Student: The target is a four-helix bundle protein with this sequence: MGGVRKHHDLLVWQHSMELVEHIYALTHTFPRSEQFCLISQMRRAAVSVPSNIAEGAARESNLEFKHFLVIARGSLSELETQLMLADKLGFCSNTKPHMDRLEVIFALLGGLIRKLNNASSPHT

The starting design is a 72-residue minibinder: MLYRITIAYRDKETGRAEVRVREVDEATLNRIRAELEGYDEDDEDVPVIVVDENRNVYALPEDVLERLLARQ

The predicted pose of the binder on its target:
Amino acid sequence: MGGVRKHHDLLVWQHSMELVEHIYALTHTFPRSEQFCLISQMRRAAVSVPSNIAEGAARESNLEFKHFLVIARGSLSELETQLMLADKLGFCSNTKPHMDRLEVIFALLGGLIRKLNNASSPHT
Amino acid sequence: MLYRITIAYRDKETGRAEVRVREVDEATLNRIRAELEGYDEDDEDVPVIVVDENRNVYALPEDVLERLLARQ
């Protein structure tokens, strides 16, 4: 498996990478006054999602993997809030495609976390 | 009545992770729910994920989903 890391095959990581691209494109259209406010905050939250998934996948224990997935879920929740704010403040007019992708990532994170919880339970 | 589902998959030709939205009737939604067999995220055999309006997740082969969608 020469150049391919395990997390590259995870759907949750792949969708979160697409999310980052879309958030950068979306925030590029925001007022310049938001460069160090909402723009930077949204981009940071978006990047954090695949970053934590990748870090968790590099760990050897299911407990550590779950820990990073929970962090990723928190960042995704922050980004969801920021998208809603951007819409409410009139910075963007169509957040629905982004919300649809967030829903998928939330669902995949939840499923993976639940699987890791179940795998941990039988060992005690 | 029509129900909104969100379908997540990897496009084999572009390699990009894609999301699309469909509307389905209740009968089709119930057939999708009935296809909830052992999803194994450690395996390459899960081509599509379906998320319903209540954030329930169903994983099924793409051809199965396409057949269910074609019935409505």
């Amino acid at each position: 498996m020469g150049g391919v890391r395990k997390h590259h095959d995870l759907l949750v990581w792949q969708h979160s990478m697409e999310l980052v691209e879309h958030i950068y494109a979306l925030t590029h259209t925001f007022p310049r006054s938001e460069q160090f406010c909402l723009i930077s905050q949204m981009r940071r939250a978006a990047v954090s999602v695949p970053s934590n998934i990748a870090e968790g996948a590099a760990r050897e224990s299911n407990l550590e993997f779950k820990h990073f997935l929970v962090i990723a879920r928190g960042s995704l929740s922050e980004l969801e809030t920021q998208l809603m704010l951007a819409d409410k403040l009139g910075f963007c007019s169509n957040t629905k495609p982004h919300m649809d992708r967030l829903e998928v990532i939330f669902a995949l994170l939840g499923g993976l976390i639940r699987k890791l919880n179940n795998a941990s339970s039988p060992h005690t | 009545m029509l129900y909104r589902i969100t379908i997540a998959y990897r496009d084999k030709e572009t390699g990009r992770a894609e999301v699309r939205v469909r509307e389905v009737d209740e009968a089709t939604l119930n057939r999708i729910r009935a296809e909830l067999e052992g999803y194994d995220e450690d395996d390459e055999d899960v081509p599509v994920i379906v998320v319903d309006e209540n954030r329930n997740v169903y994983a099924l082969p793409e051809d199965v989903l396409e057949r269910l969608l074609a019935r409505q």

Where do they meet?

Tutor: The binder's strands lie across the target's helices. On the target, Leu11, Val104, Ala107 and Leu108 form a hydrophobic patch, bordered by Gln14, His15, Arg101 and the acidic Glu18, Glu21, Asp100 and Glu103. Every structure and binding outcome here is computed, and none is measured.

Student: With the starting design as the incumbent, what is the net effect of R4V/R16F?

Tutor: A net loss in predicted binding. Binder Arg4 forms a salt bridge with target Asp100, despite lying near target Lys96, and binder Arg16 pairs with target Glu18 and Glu21. The variant has no reliable pose, but neither replacement is charged, so losing those pairings is a likely cause.

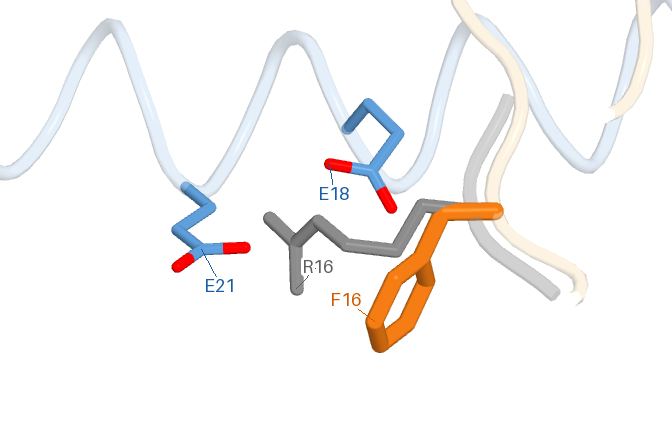
R16F is overlaid on the earlier pose near target Glu18 and Glu21, with the old side chain gray, the new one orange and target residues blue. Each close-up shows one of several predicted models, with close polar atoms joined by dashes; only those that persist from model to model count as bonds in the text.

Student: How does T6D/R16L fare against the incumbent?

Tutor: It fares worse in the prediction, and its placement is uncertain. Leucine cannot keep binder Arg16's salt bridges. Binder Thr6 only grazes target Asp100 and Val104, and an aspartate there may repel Asp100. Either mutation could be responsible.

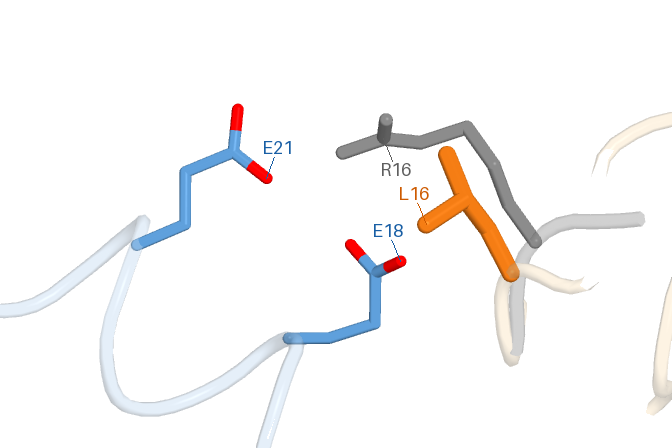
R16L is overlaid on the earlier pose beside target Glu18 and Glu21.

Student: Would I5V/R10V/V57P bind better or worse?

Tutor: Worse; predicted binding drops, with no dependable pose. Binder Ile5 has no steady target contact, but Arg10 hydrogen-bonds to target Gln14 and binder Val57 rests on target Ala107. Valine cannot make that side-chain hydrogen bond, and proline may disrupt the fourth strand.

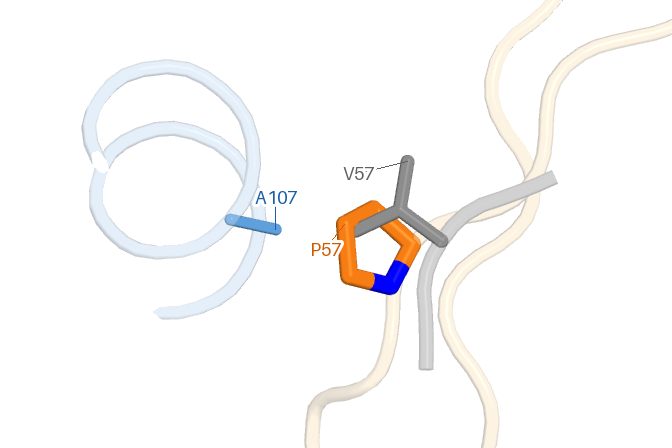
V57P is overlaid on the earlier pose next to target Ala107.

Student: Does V19L/V64S make it bind better?

Tutor: No, predicted binding stays about the same. On the binder's second strand, Leu19 meets target Asp100, Arg101 and Val104 just as valine does, so there seems to be room for either. Binder position 64, in a helix, makes no lasting target contact in either form.

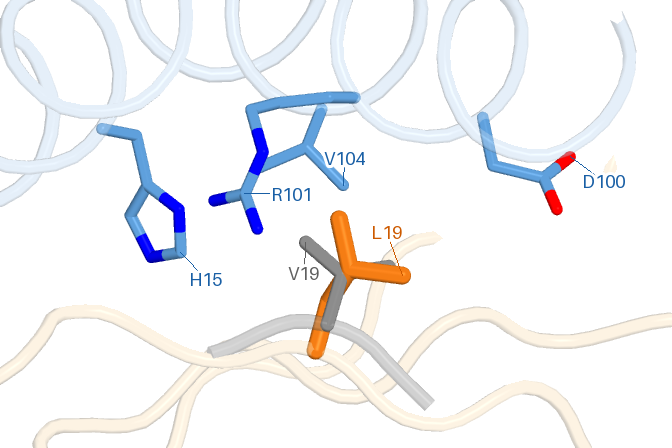
V19L is shown with target His15, Asp100, Arg101 and Val104.

Student: Does E18Q/I49M/R55F improve or worsen binding?

Tutor: It worsens predicted binding. The binder's Glu18 only brushes target His15 and Arg101, its Ile49 sits against target Leu11, and its Arg55 pairs with target Glu103. Phenylalanine cannot form that salt bridge, but three mutations and an unsettled pose leave the cause open.

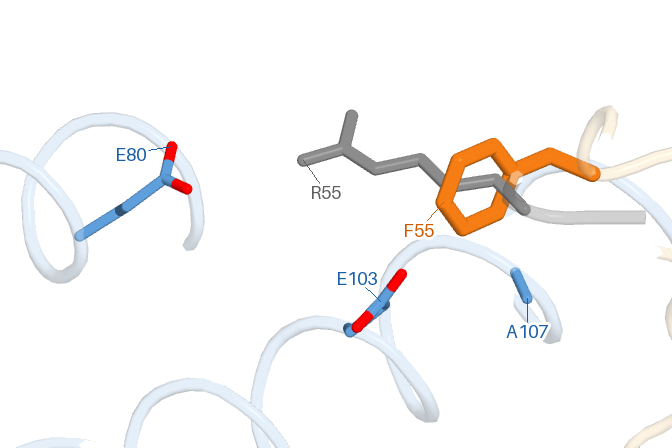
R55F is shown with target Glu80, Glu103 and Ala107.

Student: What is the net effect of R16K/E18M/D42H?

Tutor: Essentially none is predicted. Binder Lys16 still lies against target Glu18 and keeps the salt bridge to Glu21, though not to Glu18, suggesting that another positive residue can serve here. Binder Met18 remains a glancing contact, and loop position 42 stays off the target.

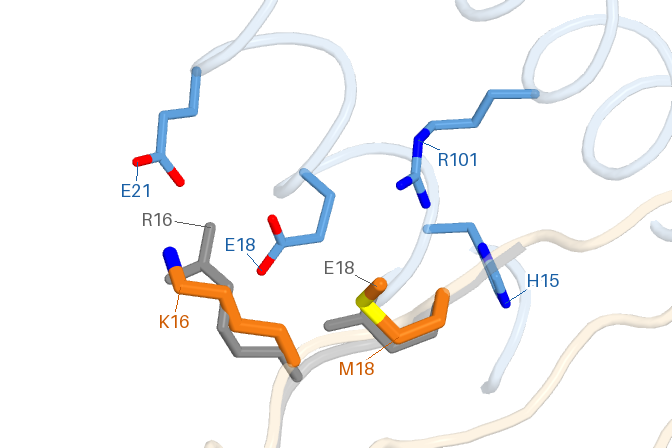
R16K/E18M is shown with target His15, Glu18, Glu21 and Arg101.

Student: How does A8H/R16K fare?

Tutor: It is predicted to fare worse, with no trustworthy pose. Since Lys16 is tolerated in the previous round, suspicion falls on His8. Binder Ala8, on the first strand, sits against target Val104, where a ring may not fit.

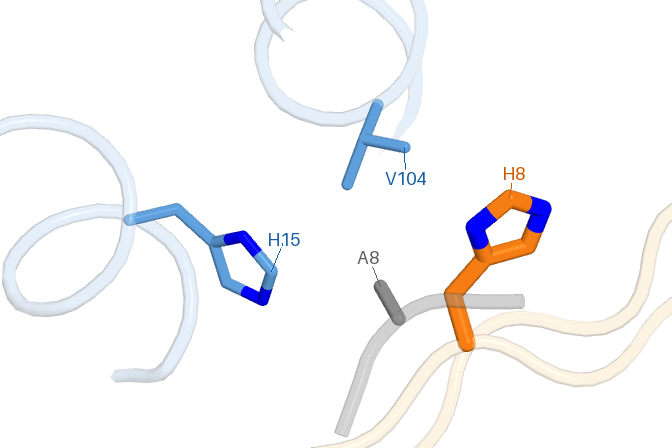
A8H is shown with target His15 and Val104.

Student: If I order D40L/R55Q, should I expect better or worse binding?

Tutor: Neither, it's predicted to be about the same. Binder Gln55 trades the salt bridge with target Glu103 for contact with Ala107, while binder Leu40, in a loop, gains a backbone hydrogen bond to target Lys115. These changes may offset each other.

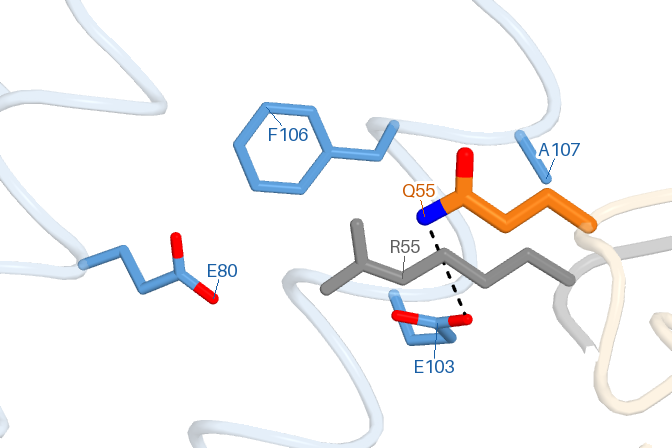
R55Q is shown with target Glu80, Glu103, Phe106 and Ala107.

Student: Does R10H/I49K help?

Tutor: No, computed binding stays about level. Binder His10 leans on target Gln14 in place of arginine's hydrogen bond. Binder Lys49, on the third strand, keeps contact with target Leu11 and also reaches Leu108, presumably through the hydrocarbon part of its side chain.

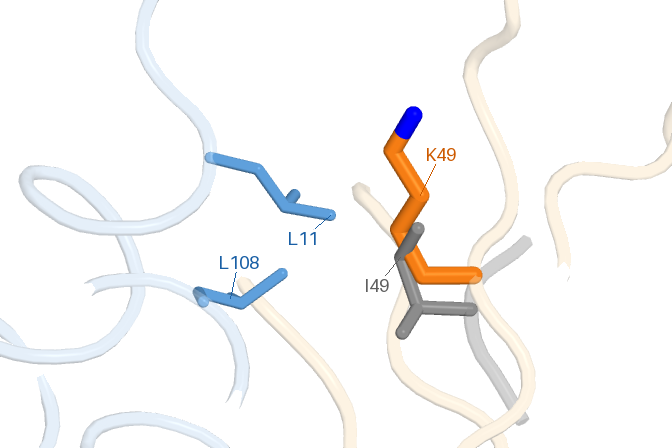
I49K is shown with target Leu11 and Leu108.

Student: Does A17H/I49L improve or worsen things?

Tutor: It greatly improves predicted binding and becomes the incumbent. Like alanine, binder His17 sits against target Gln14 and His15 and makes a backbone hydrogen bond to Arg101. It adds hydrogen bonds to Gln14 and His15, plus packing and a backbone hydrogen bond with target Glu18. Binder Leu49 only skims target Leu11 and Leu108, and binder Arg4 loses its salt bridge. The contacts point toward His17, but this round cannot separate the mutations.

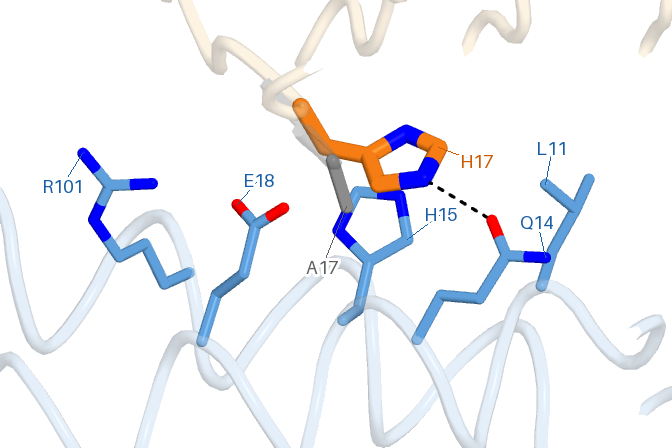
A17H is shown with target Leu11, Gln14, His15, Glu18 and Arg101.

Student: What is the net effect of Y39R/E41Q on that incumbent?

Tutor: No net effect is predicted. In the binder's loop, Tyr39 lies on target Leu11 and Leu108, and Glu41 on target Leu112. Neither replacement holds a steady contact, and the contacts don't explain why that costs so little.

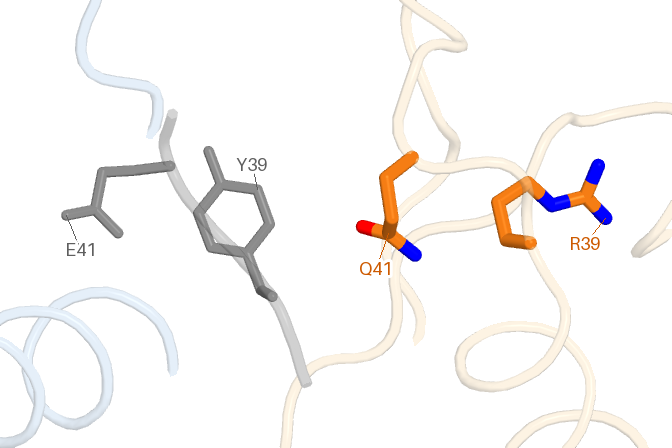
Y39R/E41Q is shown with the old binder overlaid on the new pose and no target residue close enough to draw.

Student: How does H17Y/R55L fare?

Tutor: Far worse in the prediction, which yields no reliable pose. Tyrosine may be too large for binder His17's place against target Gln14 and His15. Binder Arg55 now lies along target Glu103, Phe106 and Ala107, and leucine cannot preserve its salt bridge to Glu103. Both could contribute.

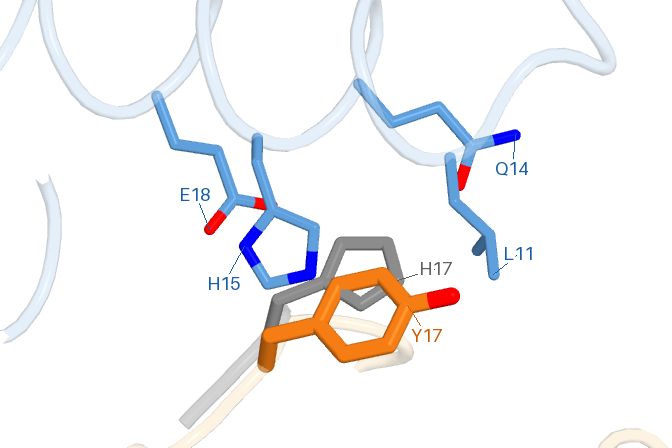
H17Y is overlaid on the earlier pose near target Leu11, Gln14, His15 and Glu18.

Student: Would T6L/V51I/V57I bind better or worse?

Tutor: Better; predicted binding improves, and all three mutations carry forward. Binder Leu6 presses against target Asp100, Glu103 and Val104, which threonine only grazes. Binder Ile51 keeps target Val104 and Ala107, while binder Ile57 extends from target Ala107 to Leu108. Elsewhere, binder Arg4 regains its salt bridge, though Val21 and Arg55 lose packing against target Asp100 and Glu103, respectively. Together, the larger aliphatic side chains probably fill the interface better.

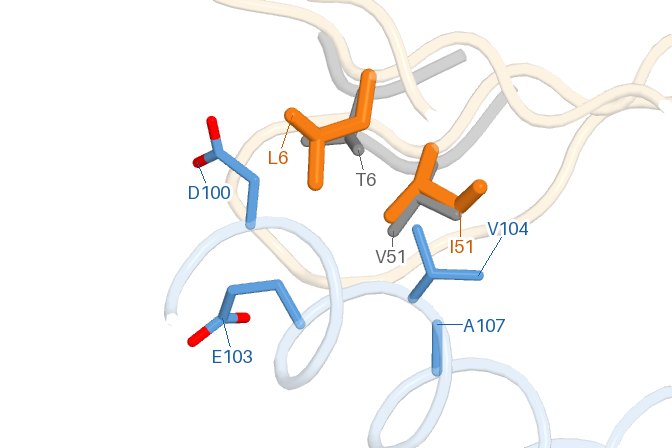
T6L/V51I is shown with target Asp100, Glu103, Val104 and Ala107.

Student: Does H17A/L49I make it bind better?

Tutor: No, it is predicted to bind worse. Binder Ala17 loses histidine's hydrogen bonds to target Gln14, His15 and Glu18, and binder Leu6 and Val19 lose contact with target Glu103 and Asp100, respectively. Binder Ile49 settles on target Leu11 and Arg16 regains a salt bridge to target Glu18, apparently without compensating.

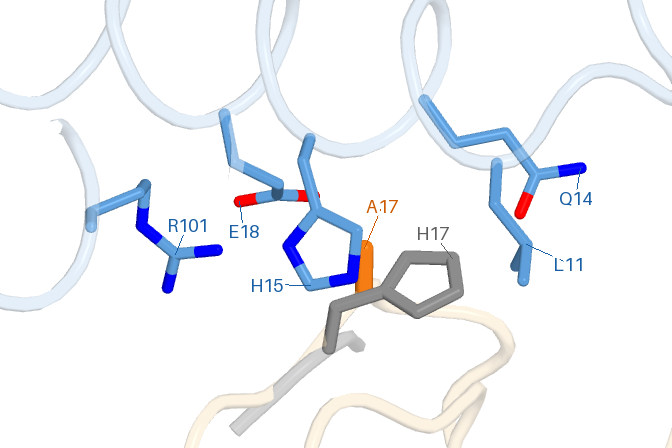
H17A is shown with target Leu11, Gln14, His15, Glu18 and Arg101.

Student: Does H17A/A59P improve or worsen binding?

Tutor: Neither; the prediction looks neutral, so the incumbent stays. Binder Ala17 gives up the same hydrogen bonds, with the same shifts elsewhere, but here Leu49 is retained and rests on target Leu11. Binder position 59 has no steady contact before or after. Unless Pro59 compensates indirectly, this suggests that His17's hydrogen bonds are dispensable and that leucine suits position 49 better than isoleucine.

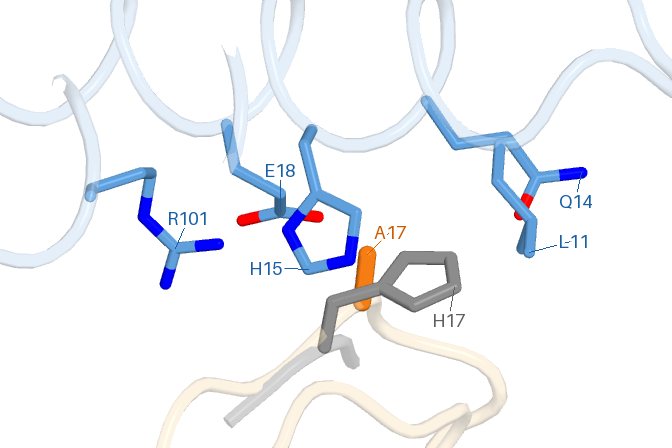
H17A appears among target Leu11, Gln14, His15, Glu18 and Arg101.

Student: What is the net effect of H17V/L36A?

Tutor: A net gain in predicted binding, making this the incumbent. Binder Val17 nestles against target Gln14 and His15 without histidine's hydrogen bonds. Binder Arg16 recovers its salt bridge to target Glu18, while Val19 loses contact with target Asp100. Valine is compact and favors strands, which may help. Binder loop position 36 stays off the target, but an indirect contribution is possible.

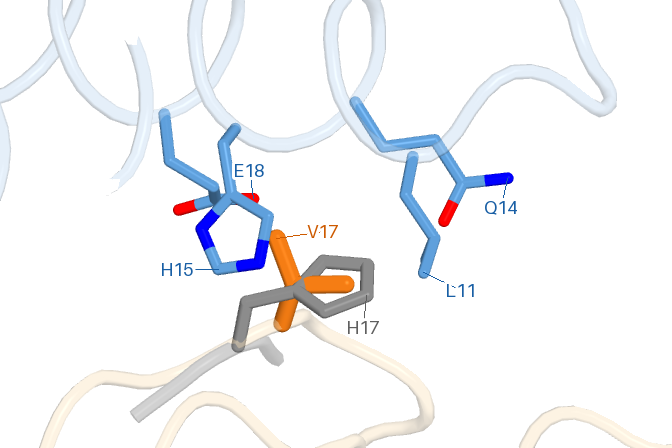
H17V is shown with target Leu11, Gln14, His15 and Glu18.

Student: How does A8Y/V17F/E41R fare?

Tutor: It is predicted to fare far worse, with no settled pose. Binder Ala8 lightly touches target His15 and Val104, and Val17 also adjoins target His15, so two aromatic rings probably crowd this area. Arginine may also disturb binder Glu41's contact with target Leu10 and its hydrogen bond to the backbone of target Leu11.

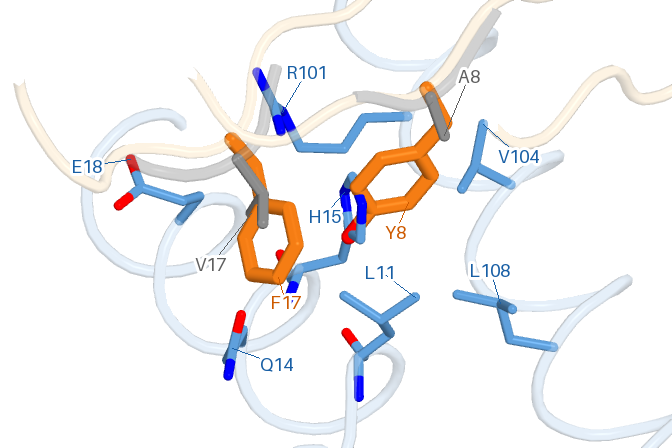
A8Y/V17F is overlaid on the earlier pose near target Leu11, Gln14, His15, Arg101 and Val104.

Student: Would A8W/R55D bind better or worse?

Tutor: Much worse; predicted binding drops sharply, and the placement is unreliable. Tryptophan likely overfills the space at binder Ala8. Aspartate at binder position 55 would put a negative charge near target Glu103, where arginine forms a salt bridge. Their separate costs are unknown.

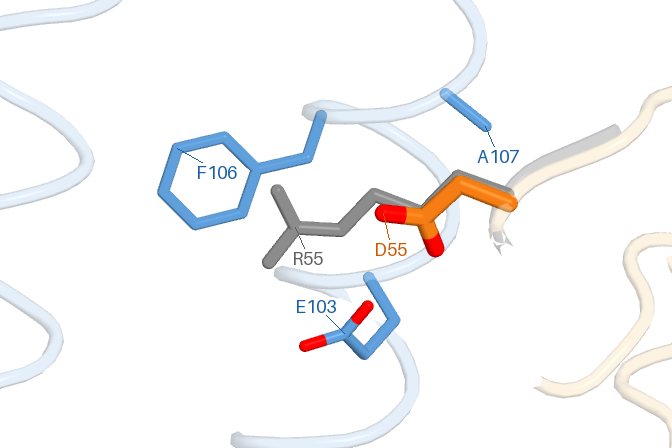
R55D is overlaid on the earlier pose beside target Glu103, Phe106 and Ala107.

Student: Which design ranks best overall?

Tutor: The one carrying T6L/A17V/L36A/I49L/V51I/V57I. It is predicted to bind far better than the start, with a confidently modelled interface. Its sequence is: MLYRILIAYRDKETGRVEVRVREVDEATLNRIRAEAEGYDEDDEDVPVLVIDENRNIYALPEDVLERLLARQ

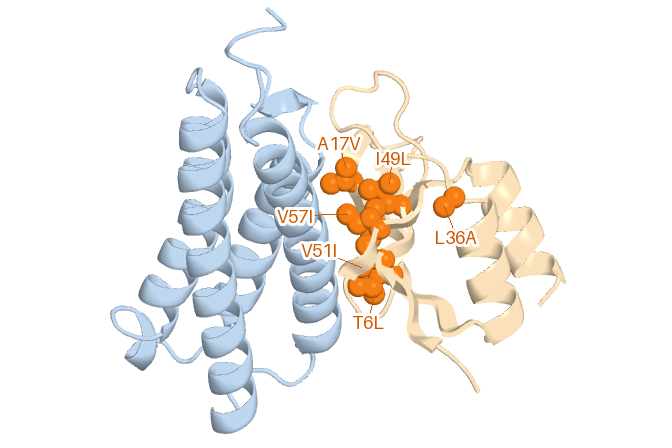
The final complex shows the target in pale blue and the binder in pale orange, with side chains that differ from the start as orange spheres.

Student: So what does this target want from a binder?

Tutor: The predictions favor an aliphatic center. Binder Leu6, Val19, Ile51 and Ile57 together cover target Val104, Ala107 and Leu108, while binder Val46 and Leu49 meet target Leu11. Against target Gln14 and His15, the best design has valine at binder position 17, with histidine and alanine also accommodated. Nearby position 8 appears to need a small residue.

Around that center, they favor complementary charges: binder Arg4 with target Asp100, Arg16 or lysine with target Glu18 and Glu21, and Arg55 with target Glu103, although a Gln55 variant holds level. The best design also pairs binder Glu18 with target Arg101 and binder Asp40 with target Lys115, and its Arg10 hydrogen-bonds to target Gln14.

On the binder, the predictions argue against rings at position 8, phenylalanine or tyrosine at 17, hydrophobic residues at 16 or 55, acids at 6 or 55, and proline at 57. Each of these preferences is an inference, because every variant combines several mutations.